# Mutational analysis of a nanobody designed against a DUF4258 protein

The target is a DUF4258 domain-containing protein from the DPANN group.

Target sequence: MYDLESCELQASKHFRNKYMKKWNWDYKDLRDALREANVEKVGKNKFEAFLKGKEGSKKVIFVFYPEFETIFAISGAEGD

Starting nanobody (VHH), numbered sequentially rather than by an antibody scheme: EVQLVESGGGLVQAGGSLRLFCAASGFTNSNTSMAWLRQAPGKRREWVAYIRGDGRTFYADSVRDRFTISRDNAKNTVSLQMNSLKPEDTAIYFCAALSIRSRYIYSVEDLFGHWGQGTQVTVSS

All structures and binding effects described here are computational predictions, and none has been measured.

## 1. R52T

The mutation R52T, in the binder's CDR2, lowers predicted affinity relative to the starting design. Arg52 lies against target Glu8, forms a salt bridge with it, and hydrogen-bonds to the target backbone at Phe68 and Glu69. With threonine, the model cannot place the binder reliably. A short, neutral side chain probably cannot reach these partners, and the starting design is kept.

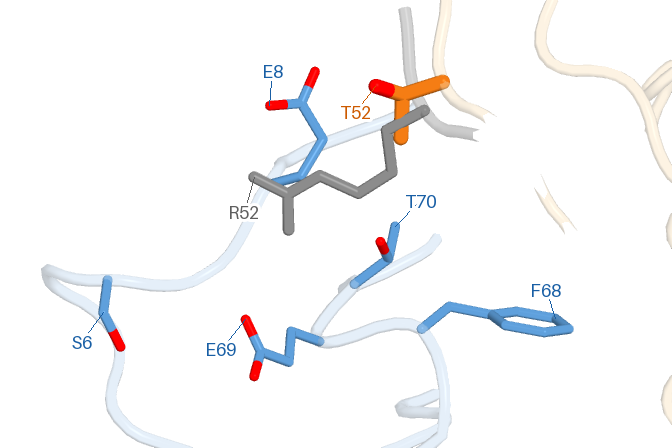
R52T is shown with the old side chain in gray, the new one in orange, and target residues including Glu8, Phe68 and Glu69 in blue. Throughout, dashed lines are the polar contacts of just the one model drawn; the text follows the consensus of the predictions, so the two can differ.

## 2. L98E and L111V

A design combining L98E and L111V in CDR3 is less likely to bind, by the model, than the starting design. Binder Leu98 rests on target Gln10 and Phe72, while Leu111 meets the rings of target Tyr65, Phe68 and Phe72. The mutant yields no dependable complex. Either a charge beside this nonpolar surface or a shorter side chain within it could be responsible, and neither mutation is kept.

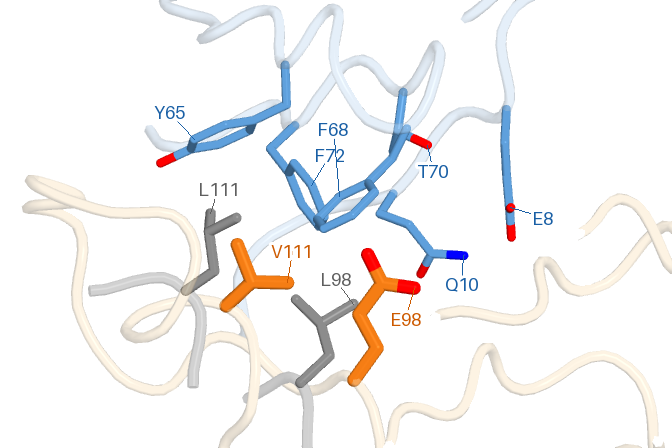
L98E and L111V are shown with target Gln10, Tyr65, Phe68 and Phe72.

## 3. F58G

With F58G in CDR2, predicted affinity is essentially unchanged. Binder Phe58 covers target Glu67, Phe68 and Glu69, whereas glycine only grazes Glu67. Binder Arg52 also loses its hydrogen bond to the target's Phe68 backbone, while binder Ile105 gains contact with target Ile74. That gain may offset the losses, but the contacts do not fully explain why the ring is dispensable. Phe58 stays.

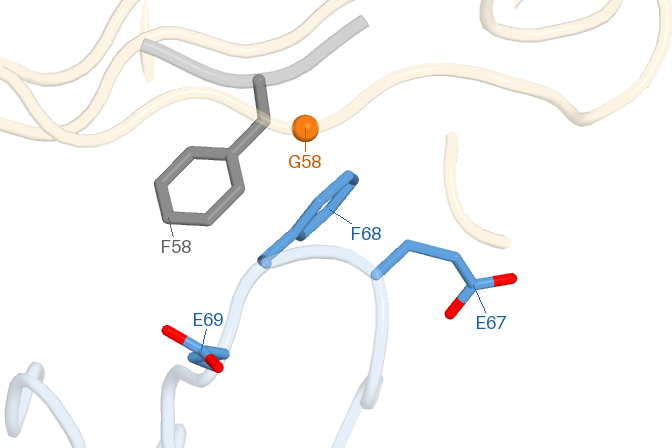
F58G is shown beside target Glu67, Phe68 and Glu69.

## 4. I100Y

The CDR3 mutation I100Y gives a design predicted to bind more weakly. Binder Ile100 fits against target Ser12 and Phe72, and no reliable arrangement emerges with tyrosine. The larger, rigid ring may not fit the space available, so isoleucine is retained.

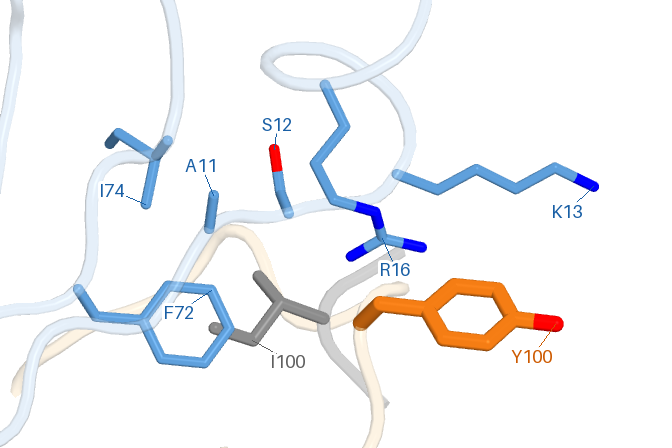
I100Y is shown among target residues including Ser12, Lys13, Phe72 and Ile74.

## 5. R52K

Predicted affinity falls with R52K, and the mutation is discarded. Lysine keeps the positive charge that complements target Glu8, yet the binder's position becomes uncertain. This suggests that charge is insufficient: arginine's flat guanidinium group can donate hydrogen bonds to the target backbone in a geometry that lysine's amine cannot readily copy.

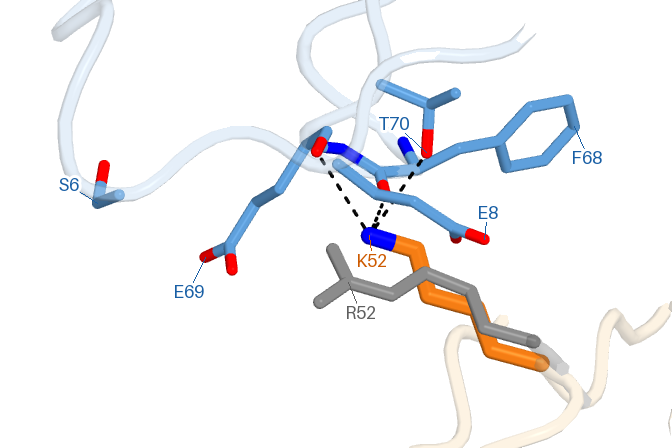
R52K is shown near target Glu8, Phe68 and Glu69.

## 6. Y50Q and L98I

Together, Y50Q in CDR2 and L98I in CDR3 make the nanobody less likely to bind, by the model. Originally, binder Tyr50 leans on target Phe68, and binder Leu98 on target Gln10 and Phe72. The new contacts cannot be assigned with confidence. Glutamine removes an aromatic surface and isoleucine moves a branch closer to the backbone, so either could disturb packing. Both are dropped.

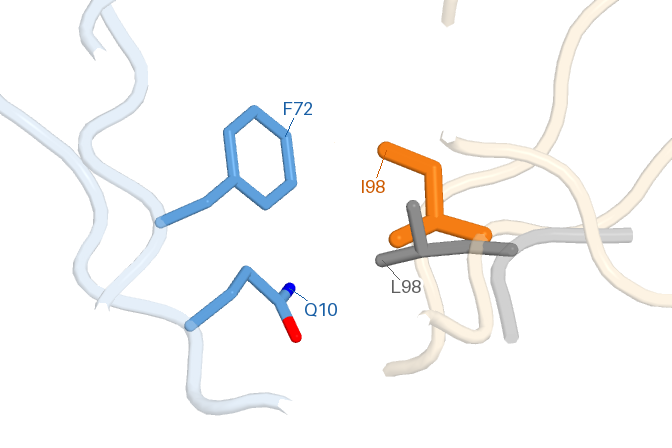
L98I is shown with target Gln10 and Phe72.

## 7. Y50W

The Y50W design is predicted to bind more weakly than the starting design, which remains the best design so far. Tryptophan preserves the tyrosine's contact with target Phe68 and also reaches target Phe72, but binder Leu111 loses its contact with Phe68. The larger ring may gain surface by crowding a useful neighbour.

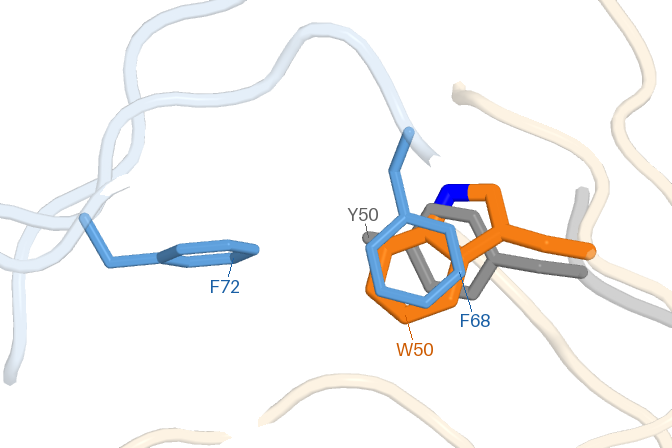
Y50W is shown beside target Phe68 and Phe72.

## 8. R52F

With R52F, predicted affinity falls sharply, and arginine is kept. The model settles on no trustworthy complex. Phenylalanine supplies bulk, but its side chain can neither pair with the charge of target Glu8 nor donate hydrogen bonds to the target backbone, which probably makes it a poor match for this polar site.

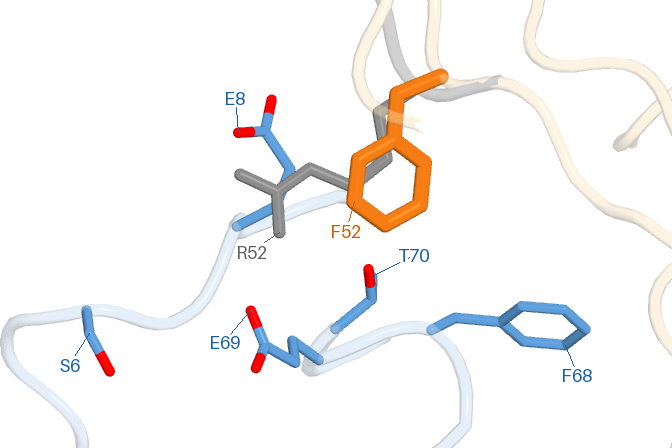
R52F is shown with target Ser6, Glu8, Phe68 and Glu69.

## 9. S33P

Predicted affinity rises with S33P in CDR1, making this the best design so far. Binder Ser33 only brushes target Glu8 and Gln10, whereas proline sits against Gln10. Its ring adds packing surface and may also steady the loop. Binder Arg52 loses its salt bridge to target Glu8, so that charge pair appears not to be essential.

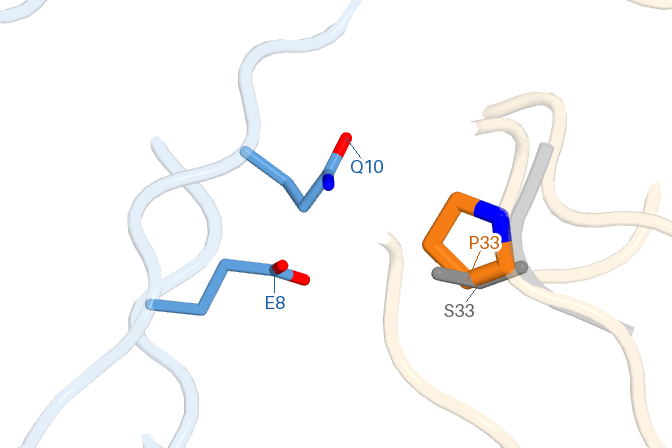
S33P is shown next to target Glu8 and Gln10.

## 10. R52W

Adding R52W to the S33P design makes it far less likely to bind, by the model. In this background, binder Arg52 still lies against target Glu8 and hydrogen-bonds to the backbone of target Glu69. Tryptophan leaves the binding mode unresolved, plausibly because its bulky rings cannot reproduce arginine's reach and bonding geometry. The mutation is not carried forward.

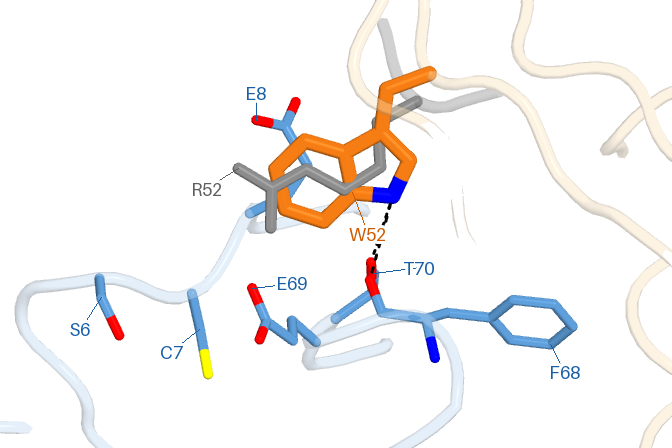
R52W is shown among target residues including Ser6, Glu8 and Glu69.

## 11. I105M

The CDR3 mutation I105M lowers predicted affinity relative to the best design so far. Binder Ile105 contacts target Tyr65, while methionine contacts target Val63 instead. Exchanging an aromatic partner for a smaller one, and ordering a more flexible side chain, may account for the loss. Isoleucine stays.

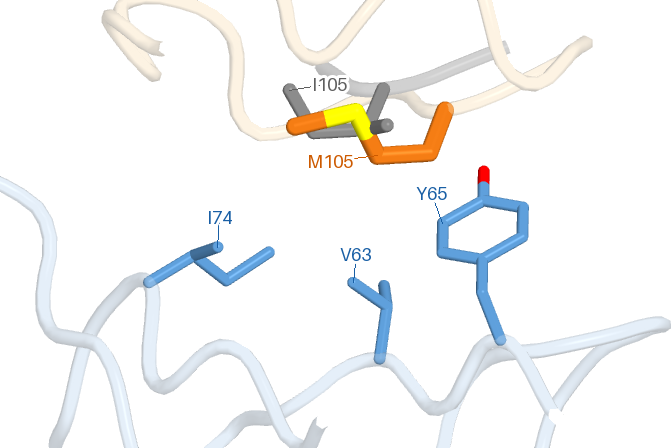
I105M is shown with target Val63, Tyr65 and Ile74.

## 12. R56K

With R56K in CDR2, the nanobody is predicted to bind more tightly, and the mutation joins S33P in the best design so far. Arginine and lysine both form a salt bridge with target Glu69, so the contacts do not explain the gain. Unlike binder position 52, this position accepts lysine.

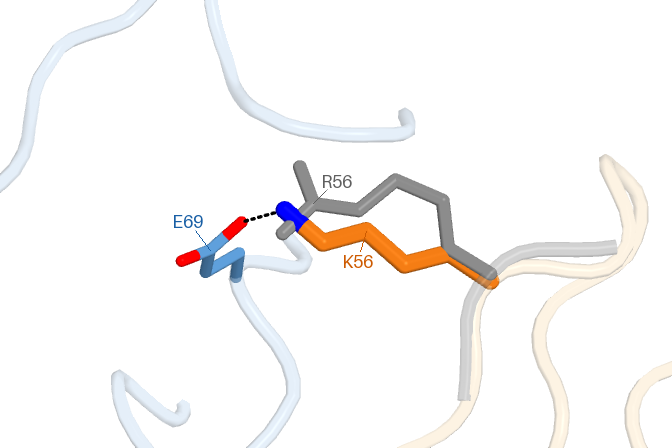
R56K is shown beside target Glu69.

## 13. P33A

Predicted affinity falls when P33A is introduced, so proline is retained. Alanine gives up the contact with target Gln10 and finds no consistent partner. The backbone hydrogen bonds that binder Gly53 and Asp54 now make to target Glu8 also disappear. Proline may therefore help to position the neighbouring CDR2 as well as touching the target itself.

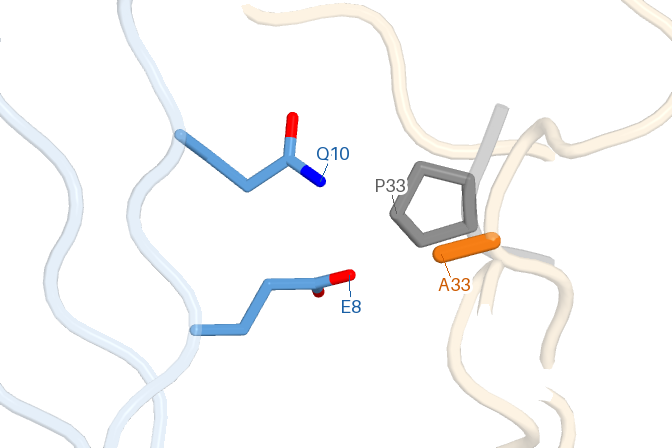
P33A is shown near target Glu8 and Gln10.

## 14. R103S

The CDR3 mutation R103S leaves the design about as likely to bind, by the model, and is not adopted. Binder Arg103 makes only glancing contact with target Ile74 and Ser75, as serine does with target Lys46 and Ile74. Both seem to contribute little from the rim of the interface.

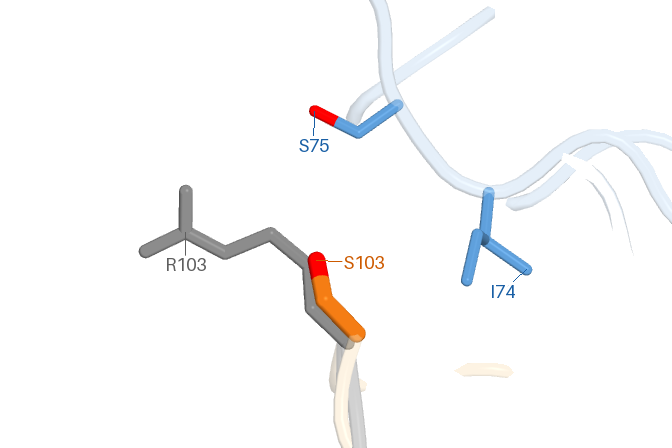
R103S is shown with target Ile74 and Ser75.

## 15. F58Y and R101E

Combining F58Y in CDR2 with R101E in CDR3 raises predicted affinity, and both enter the best design so far. Binder Tyr58 keeps the ring's contacts with target Glu67, Phe68 and Glu69 and adds a hydrogen bond to Glu69. Binder position 101 has no persistent target contact as either arginine or glutamate. The new hydrogen bond is a plausible contributor, but the charge reversal could act indirectly, and the two effects cannot be separated.

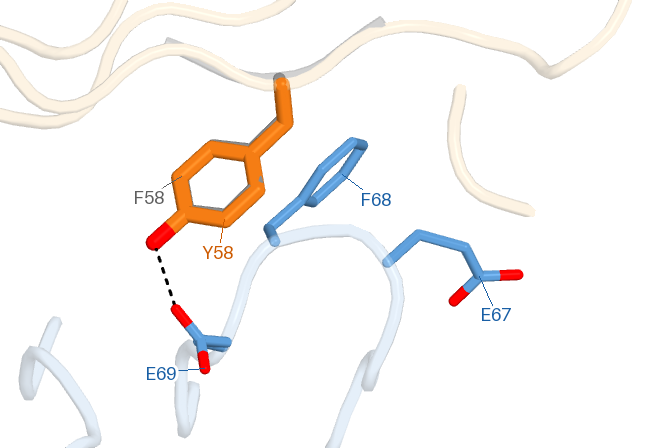
F58Y is shown alongside target Glu67, Phe68 and Glu69.

## 16. Y58I

The Y58I design is predicted to bind more weakly, and tyrosine stays. Isoleucine maintains contact with target Phe68 but loses the packing against target Glu67 and Glu69, along with the hydrogen bond. Binder Arg52 gains a salt bridge to Glu69, apparently without making up the difference. This supports a role for tyrosine, perhaps through its hydroxyl, since removing the plain phenyl ring in design 3 changes little.

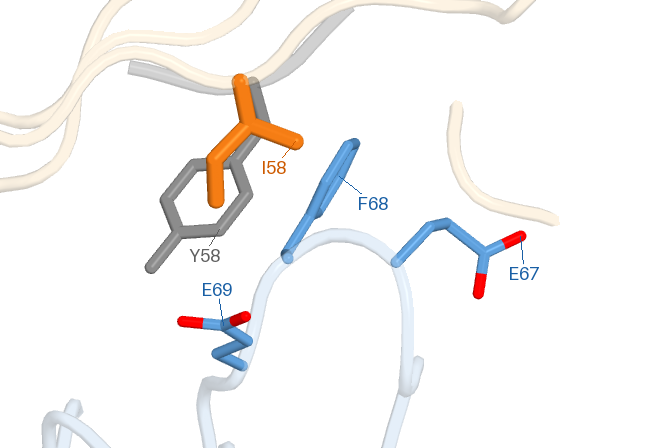
Y58I is shown with target Glu67, Phe68 and Glu69.

## 17. R52N and Y58T

When R52N and Y58T are made together, predicted affinity falls steeply, and neither is kept. Binder Asn52 touches and hydrogen-bonds to target Glu8, but lacks arginine's bonds to the target backbone at Ser6 and Glu69. Binder Thr58 exchanges the tyrosine's contacts for a hydrogen bond to the backbone of target Glu67.

Elsewhere, binder Pro33 leaves target Gln10, and binder Gly53 and Asp54 lose their bonds to target Glu8. Binder Arg103 and Phe112 gain contacts with target Ser75 and Phe68, respectively. The pattern suggests a shifted interface, although the loss cannot be assigned to either mutation alone.

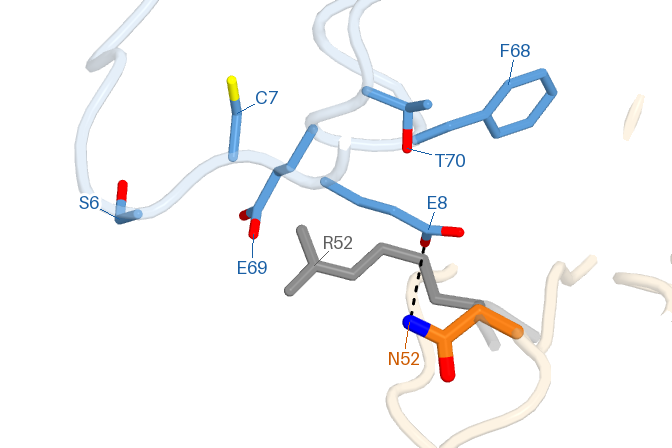
R52N is shown among target residues including Ser6, Glu8 and Glu69.

## The final design and what the target favors

The best design overall is design 15, which carries S33P, R56K, F58Y and R101E. It is predicted to bind far more tightly than the starting nanobody, and its interface is modelled with confidence.

Final sequence: EVQLVESGGGLVQAGGSLRLFCAASGFTNSNTPMAWLRQAPGKRREWVAYIRGDGKTYYADSVRDRFTISRDNAKNTVSLQMNSLKPEDTAIYFCAALSIESRYIYSVEDLFGHWGQGTQVTVSS

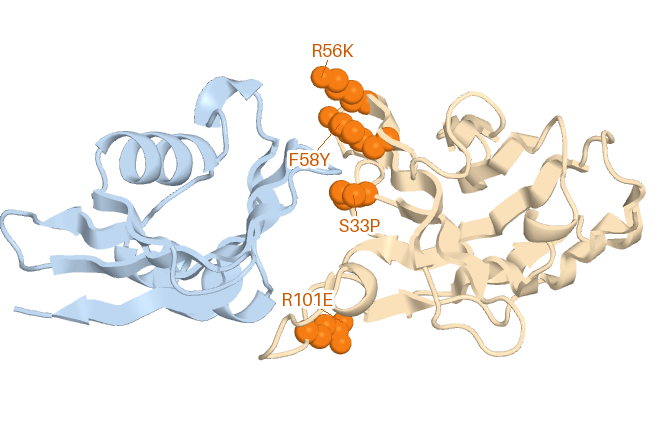
The final complex is shown with the target in pale blue, the binder in pale orange, and the side chains that differ from the start as orange spheres.

The predictions favor a binder that covers the target's aromatic surface at Tyr65, Phe68 and Phe72 with closely fitting hydrophobic side chains. Binder Trp47 and Tyr50 supply rings against target Phe68, while CDR3 supplies the aliphatic Leu98, Ile100, Ile105, Val108 and Leu111. Larger rings at binder positions 50 and 100 and methionine at 105 are disfavored, as are the pairs L98E with L111V and Y50Q with L98I.

Around target Glu8 and Glu69, the predictions favor well-placed hydrogen bonds from CDR2. Binder Arg52 reaches the target backbone at Ser6 and Glu69, and every design that replaces it has lower predicted affinity, with large losses for aromatic residues. The backbone of binder Gly53 and Asp54 engages target Glu8, possibly supported by proline at binder position 33, which rests on target Gln10 and is preferred to serine or alanine.

At binder position 58, the predictions favor tyrosine, which both packs and hydrogen-bonds, over isoleucine. Lysine is preferred to arginine at 56, although it is not among the final model's contacts, and Glu101 has no demonstrated benefit of its own. Overall, the modelled target favors a binder that keeps Arg52 and the aliphatic CDR3 surface intact, with modest adjustments around them and no added bulk between the packed side chains.